User: The target is an alpha/beta superfamily hydrolase from Gammaproteobacteria.

Target sequence: MTTTVCFAHGKESGPWGRKISALADVARQRGLAVMSPDYRFTMDPDERVAHLLGQHLPPGDNLILVGSSMGGYVSAVASGTLRPRGLFLLAPAVDIPGYPGDTTPRAGLTEVVHGWHDTIIPPETVVGWAQRHTVRLHLVDSEHTLTDHIEWLCRAFDAFLTETGAGKA

Starting nanobody, numbered sequentially along the chain: QVQLQESGGGLVQAGGSLRLSCAASGTDLSSFLNGWYRQAPGKERELVAGISRSGNVIYADSVKSRFTISRDNAKNTVYLQMNSLKPEDTAVYYCAAFRSGRGVEFYWGQGTQVTVSS

Predicted starting complex, target first:
Amino acid sequence: MTTTVCFAHGKESGPWGRKISALADVARQRGLAVMSPDYRFTMDPDERVAHLLGQHLPPGDNLILVGSSMGGYVSAVASGTLRPRGLFLLAPAVDIPGYPGDTTPRAGLTEVVHGWHDTIIPPETVVGWAQRHTVRLHLVDSEHTLTDHIEWLCRAFDAFLTETGAGKA
Amino acid sequence: QVQLQESGGGLVQAGGSLRLSCAASGTDLSSFLNGWYRQAPGKERELVAGISRSGNVIYADSVKSRFTISRDNAKNTVYLQMNSLKPEDTAVYYCAAFRSGRGVEFYWGQGTQVTVSS
Repeated sequence: MTTTVCFAHGKESGPWGRKISALADVARQRGLAVMSPDYRFTMDPDERVAHLLGQHLPPGDNLILVGSSMGGYVSAVASGTLRPRGLFLLAPAVDIPGYPGDTTPRAGLTEVVHGWHDTIIPPETVVGWAQRHTVRLHLVDSEHTLTDHIEWLCRAFDAFLTETGAGKA
Repeated sequence: QVQLQESGGGLVQAGGSLRLSCAASGTDLSSFLNGWYRQAPGKERELVAGISRSGNVIYADSVKSRFTISRDNAKNTVYLQMNSLKPEDTAVYYCAAFRSGRGVEFYWGQGTQVTVSS
């Protein structure tokens, strides 16, 4: 039975940027299937949630969602319906104005990585969110894109996949 | 009560055209992301085309340049124009309307059969 990792890219990026491509390679090395829907047709975060929910996805036990920035919001909101095995969030747009959906994470395991110097999504906002939902949070010496930490992100994601029981190490 | 009704399916020879329609009642489609999906025998359902509230469109690679999605808000109807049809386009085609906000809403039509003969 193959687990699928489904990526949600950020507001201004595309489905196969450097960060997503690197994480996708980690998933593929474990024999996992990878999807990265293209959300560029809309800048409305709730239309992006609808787009994700309209994808053909495996049952939640065989699903891992990975979301960056606006895609983090999209993945968190969708988790309420999809109930994925894992939810891996990068600089997620949670608890900020303009994002009205319920971001309560409903996954077997939720993990967040955020930059201390993120000026788009303040780190204190994500700390509050993570504390309220009692999820694992990594604060690293980076800014919103986290692109100066891609090697570290890949190692963290690989460990996360092991912890969810997805694929072979 | 929200309902989506597809029409316009049928049998057509390869190279031909069909226009599918999806009429909505009980809601205003303009507030939804609208899409066409298809499911061929023995295959999983796949997205064919989507149209956002603002009119931006996305297509599956397999139908790009041959299919066109559009929406007529005055008629509360979404269309799929299918040109240059191929036997591999044979499937049941479903209309969908999706909205997420303070709650998740999604609605599916019952489907309309499209059969493309060689």

Expert: All structures and binding changes here are computed predictions, not measurements.

User: In the first round, will the target be bound less tightly after the binder mutation L33T?

Expert: Yes, less tightly, by prediction. Leu33 in CDR1 rests against the target's Phe41, Ala50 and His51, and with threonine the model finds no reliable binding arrangement. A shorter, more polar side chain probably covers this patch less well.

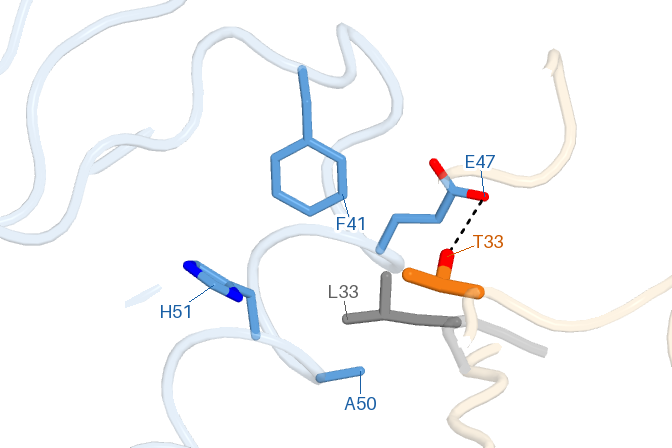
L33T beside target Phe41, Glu47, Ala50 and His51, with the old side chain gray, the new one orange and target residues blue. Each close-up shows one of several predicted models, with close polar atoms joined by dashes; the text counts only contacts that most of the models share.

User: What would you expect from F98D?

Expert: Expect weaker binding, likely. Phe98 in CDR3 lies against Ala50 and Gly54 on a target helix, while the aspartate variant cannot be placed with confidence. Those small target residues offer nothing to offset a buried negative charge, which may explain the loss.

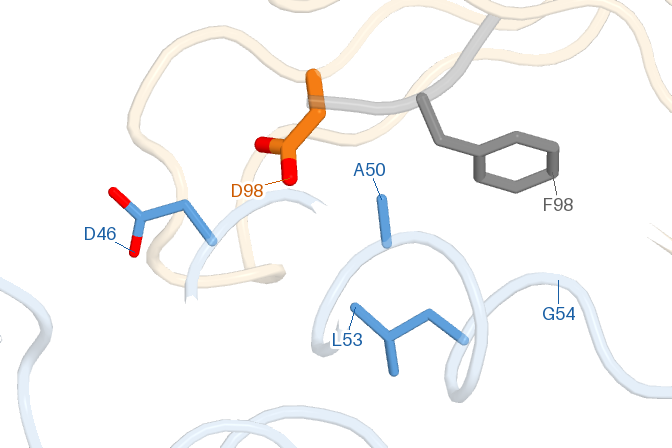
F98D with target Asp46, Ala50, Leu53 and Gly54.

User: Is R53L a gain, a loss or neutral for binding?

Expert: A predicted loss. Arg53 in CDR2 forms salt bridges with the target's Asp44 and Glu47, and also meets Glu47 through packing and a backbone hydrogen bond. The variant's pose is uncertain, but leucine cannot pair with either acid, a plausible cost.

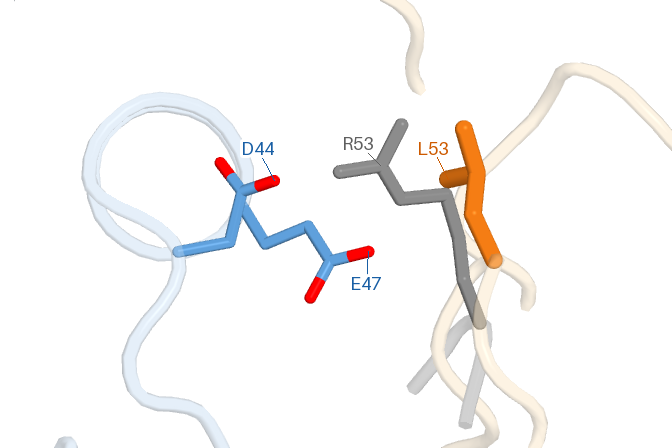
R53L with target Asp44 and Glu47.

User: Suppose someone swaps in N56W. Is that an upgrade?

Expert: No, a predicted downgrade. Asn56 in CDR2 touches the target's Phe41 and hydrogen bonds to its backbone. No dependable pose emerges with tryptophan, whose large ring probably cannot reproduce the small amide's bonding geometry.

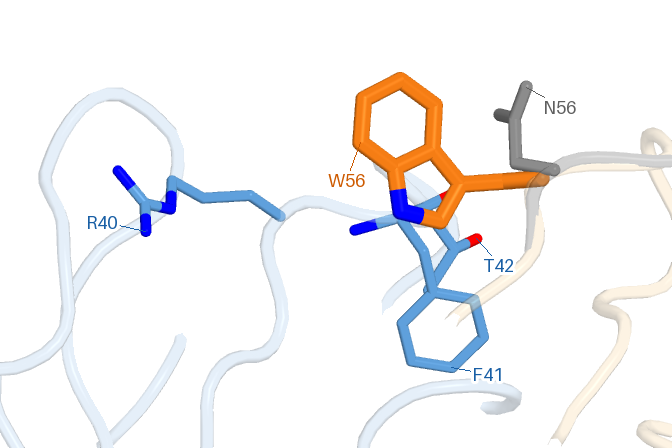
N56W laid onto the earlier design's pose, near target Arg40, Phe41 and Thr42.

User: Does S100W loosen the hold on the target?

Expert: Yes, the modelled hold is looser. Ser100 in CDR3 sits against the target's helical Asp46 and Val49. The tryptophan variant has no settled placement, and I suspect the space that fits serine is too tight for it.

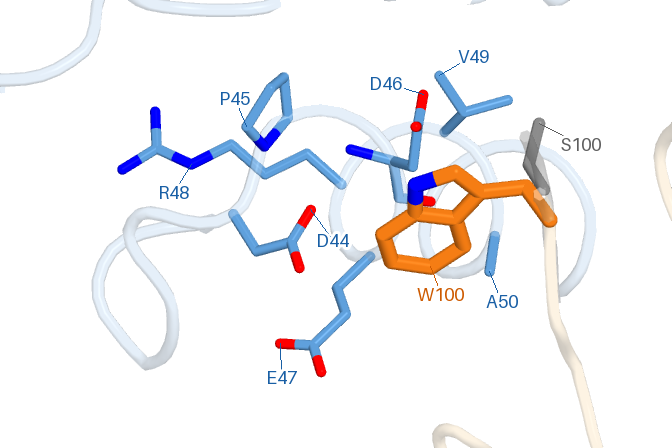
S100W overlaid on the earlier pose, with target residues Asp44 through Ala50.

User: What should happen with L33A?

Expert: Expect binding to weaken. Alanine removes most of the side chain with which the binder's Leu33 reaches target Phe41, Ala50 and His51, and the modelled complex becomes uncertain. As with threonine, lost nonpolar bulk is the likely cause.

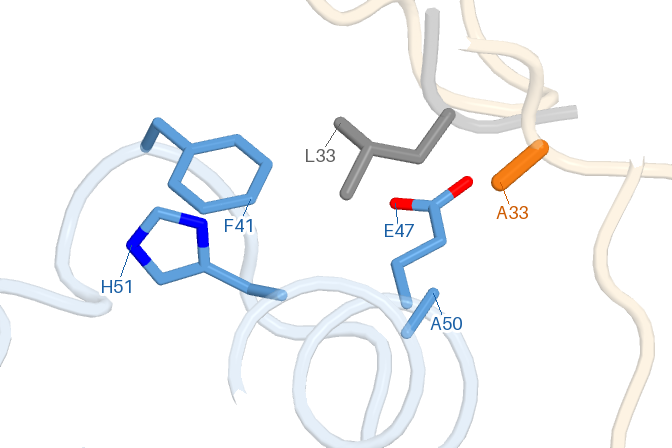
L33A with target Phe41, Glu47, Ala50 and His51.

User: Label I58R as gain, loss or neutral.

Expert: Loss, as computed. Ile58 in CDR2 leans on the target's Phe41, whereas arginine yields no trustworthy contacts. A long, charged side chain may be a poor substitute for a compact hydrophobic one beside that ring.

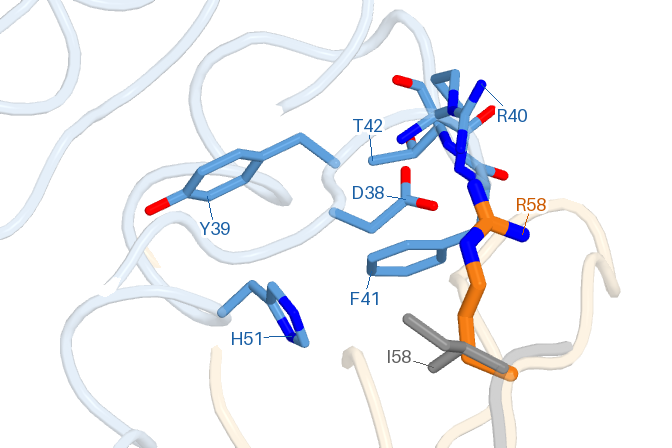
I58R laid onto the earlier pose, with target Asp38 through Thr42 and His51.

User: Would I58W be an upgrade?

Expert: No, the prediction is a downgrade. The contact between binder Ile58 and target Phe41 again gives way to an uncertain pose. Since tryptophan is hydrophobic too, the two substitutions together suggest that size and shape matter here.

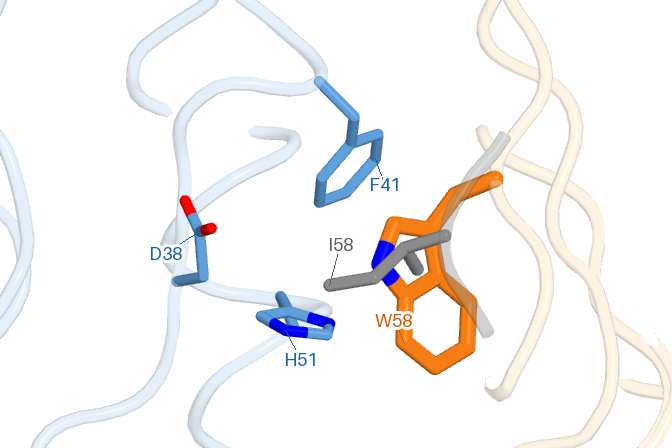
I58W with target Asp38, Phe41 and His51.

User: Will the target be held less tightly after S52D?

Expert: Yes, according to the prediction. Ser52 is another CDR2 residue touching the target's Phe41, and the aspartate variant finds no convincing fit. A carboxylate is probably unwelcome next to that ring and the target's acidic Glu47.

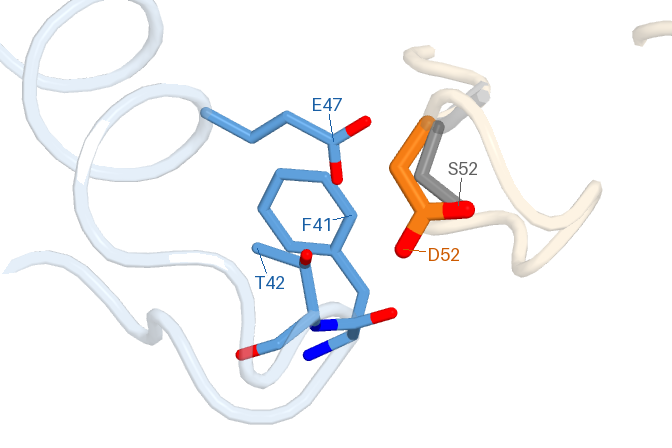
S52D overlaid on the earlier pose, with target Phe41, Thr42 and Glu47.

User: What do you expect if the binder carries L33E?

Expert: Expect weaker binding, so the starting design remains the running best. The leucine's contacts with target Phe41, Ala50 and His51 have no reliable counterpart in this variant. Glutamate has length but brings charge, so, taken with threonine and alanine, it suggests a need for both reach and hydrophobicity.

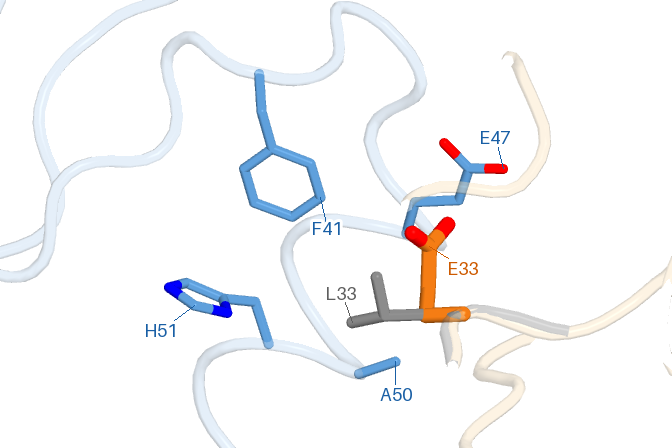
L33E laid onto the earlier pose, with target Phe41, Glu47, Ala50 and His51.

User: How would you label F106Q: gain, loss or neutral?

Expert: A large predicted gain, and F106Q is carried forward in the running best. Phe106 in CDR3 has no consistent contact with the target, and glutamine only grazes the target's Leu53. The mutation trades an aromatic ring for a polar amide at the edge of the interface, but so faint a contact does not explain the size of the gain.

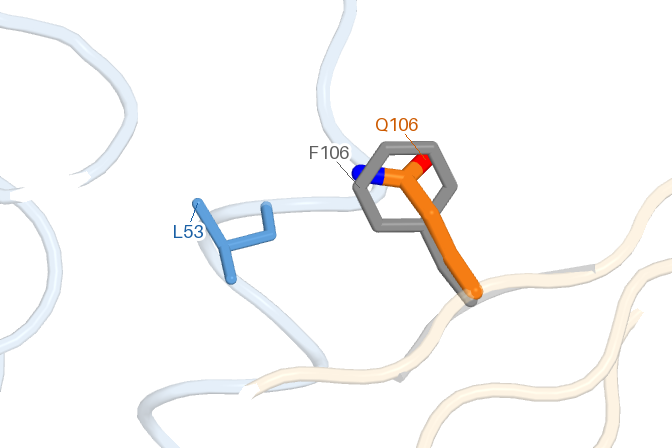
F106Q with target Leu53.

User: Suppose R53N is added to that design. Is it an upgrade?

Expert: No, a modelled downgrade, so the binder keeps Arg53. Asparagine retains the packing and backbone hydrogen bond with target Glu47 and makes another hydrogen bond to it, but the salt bridges to Asp44 and Glu47 disappear. Elsewhere, binder Phe98 picks up target Leu53, while binder Ile58 loses target Asp38. Together with R53L, this suggests that the positive charge matters and that neutral hydrogen bonding does not replace it.

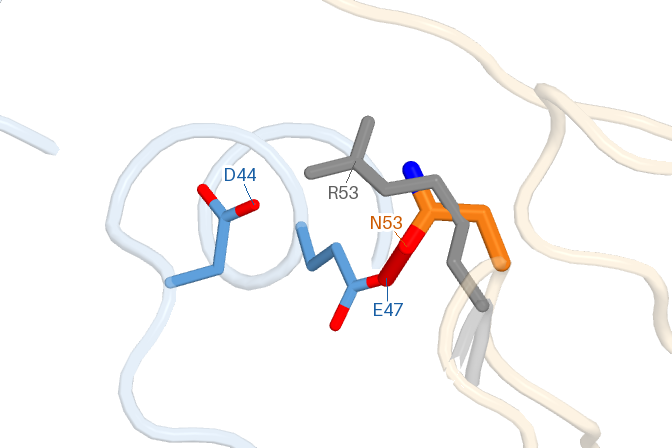
R53N with target Asp44 and Glu47.

User: Will binding be less tight after R99K?

Expert: No, it is predicted to be about equally tight, and the running best is unchanged. Arg99 in CDR3 only brushes the target's Ala50, and lysine makes no lasting contact. The swap preserves the charge and seems to have little to disturb.

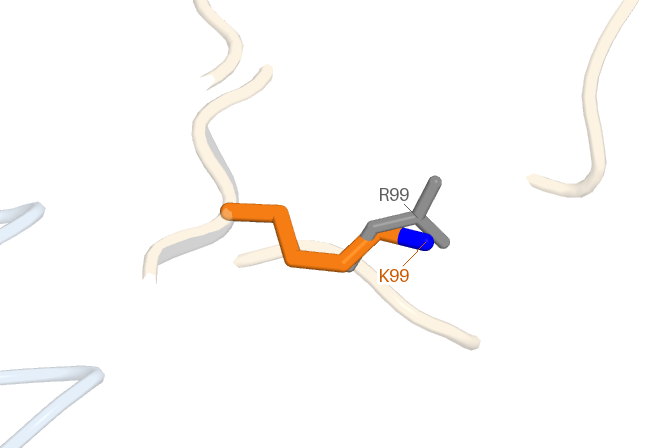
R99K, with no target residue close enough to be drawn.

User: What would you expect from a round with S100R?

Expert: Expect much weaker binding. The binder's Ser100 nestles against target Asp46 and Val49, but with arginine the model cannot settle on a complex. Although the nearby aspartate might look like a salt bridge partner, arginine probably runs out of room, as tryptophan seems to.

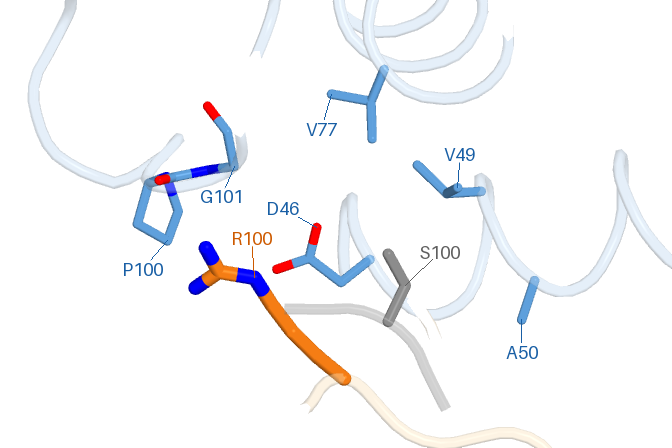
S100R with target Asp46, Val49, Ala50, Val77, Pro100 and Gly101.

User: Is the binder mutation G101Y a gain, a loss or neutral?

Expert: A computed loss. This CDR3 glycine lightly touches Asp46, Pro100 and Gly101 of the target, while tyrosine forms no persistent contact despite its size. The loop may need glycine's smallness or backbone flexibility, though these light contacts cannot establish that.

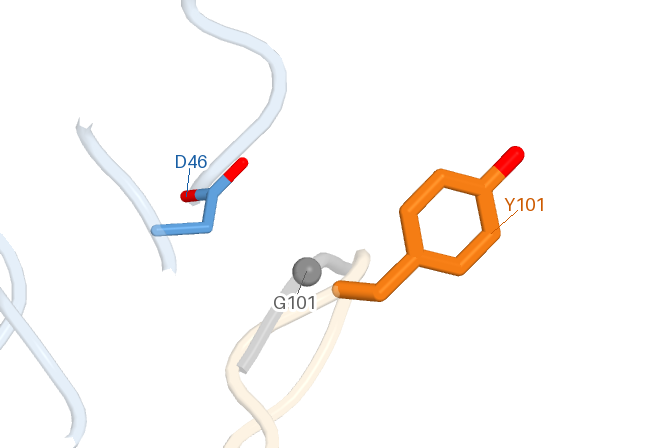
G101Y with target Asp46.

User: Suppose S100A goes in. Would that upgrade binding?

Expert: Yes, a predicted upgrade, and S100A joins F106Q in the running best. Alanine touches the same target residues as serine, Asp46 and Val49, so no new partner accounts for it. Dropping the hydroxyl may suit the nonpolar valine and avoid the cost of stripping water from a polar group. Unlike tryptophan and arginine, alanine also stays small.

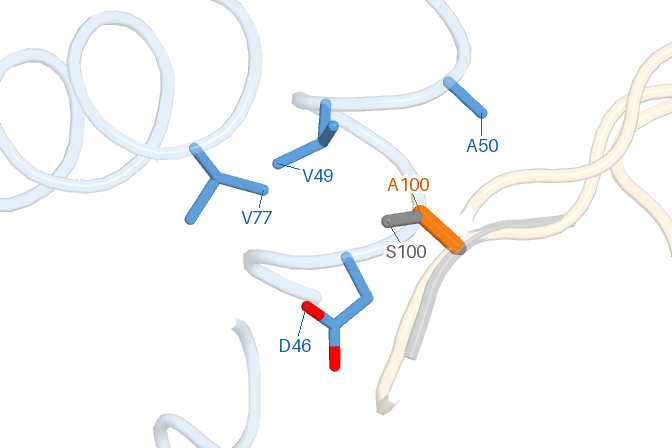
S100A with target Asp46, Val49, Ala50 and Val77.

User: Will the target be bound less tightly after F98L?

Expert: No, far more tightly in the prediction, so F98L enters the running best. Phenylalanine contacts target Ala50 and Gly54, and leucine keeps only Ala50, while the binder's Leu33 gains a contact with target Glu47. A smaller hydrophobic side chain may let the binder seat better against the helix. The result with aspartate suggests that shrinking helps only if the residue stays nonpolar.

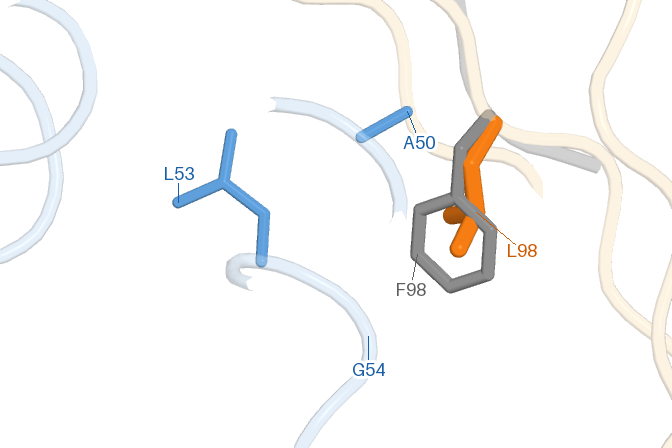
F98L with target Ala50, Leu53 and Gly54.

User: Which design is best overall?

Expert: The one carrying F98L, S100A and F106Q. It is predicted to bind far better than the starting nanobody, and its interface is modelled with confidence.

Its sequence is: QVQLQESGGGLVQAGGSLRLSCAASGTDLSSFLNGWYRQAPGKERELVAGISRSGNVIYADSVKSRFTISRDNAKNTVYLQMNSLKPEDTAVYYCAALRAGRGVEQYWGQGTQVTVSS

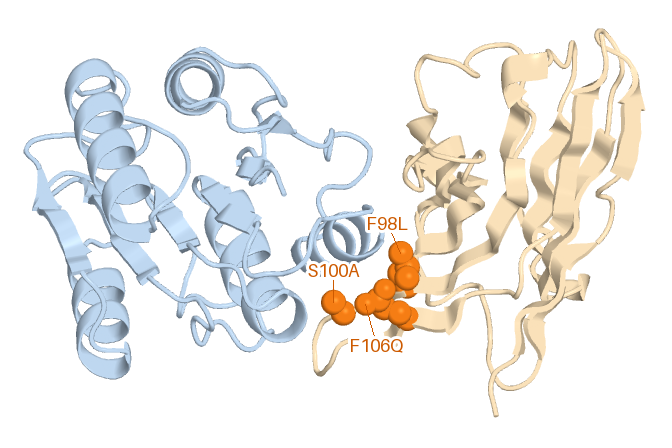
The whole final complex, with the target pale blue, the binder pale orange and the side chains changed by F98L, S100A and F106Q as orange spheres.

User: What does this target want from a binder?

Expert: The predictions favor close, mostly nonpolar packing around the target's Phe41 and along its helix from Asp46 to Gly54. The binder's Leu33 spans both and appears to need a hydrophobic side chain with leucine's reach. In CDR2, small Ser52 and compact Ile58 flank the target's Phe41, while Asn56 hydrogen bonds to its backbone. Binder position 53 favors a positive charge, with arginine keeping a salt bridge to target Asp44 and a backbone hydrogen bond to Glu47 in the best design.

In CDR3, they favor leucine at 98 against target Ala50, alanine at 100 against target Asp46 and Val49, and glycine at 101. Glutamine is preferred to phenylalanine at 106 for unclear reasons, and 99 accepts arginine or lysine. Binder Val104 meets target Leu53, framework Tyr37 meets target Gly54, and framework Glu44 and Arg45 meet target His56, but no round probes these positions.

On the binder, the predictions argue against short or polar residues at 33, acids at 52 or 98, removing the charge at 53, and bulky replacements at 56, 58, 100 or 101.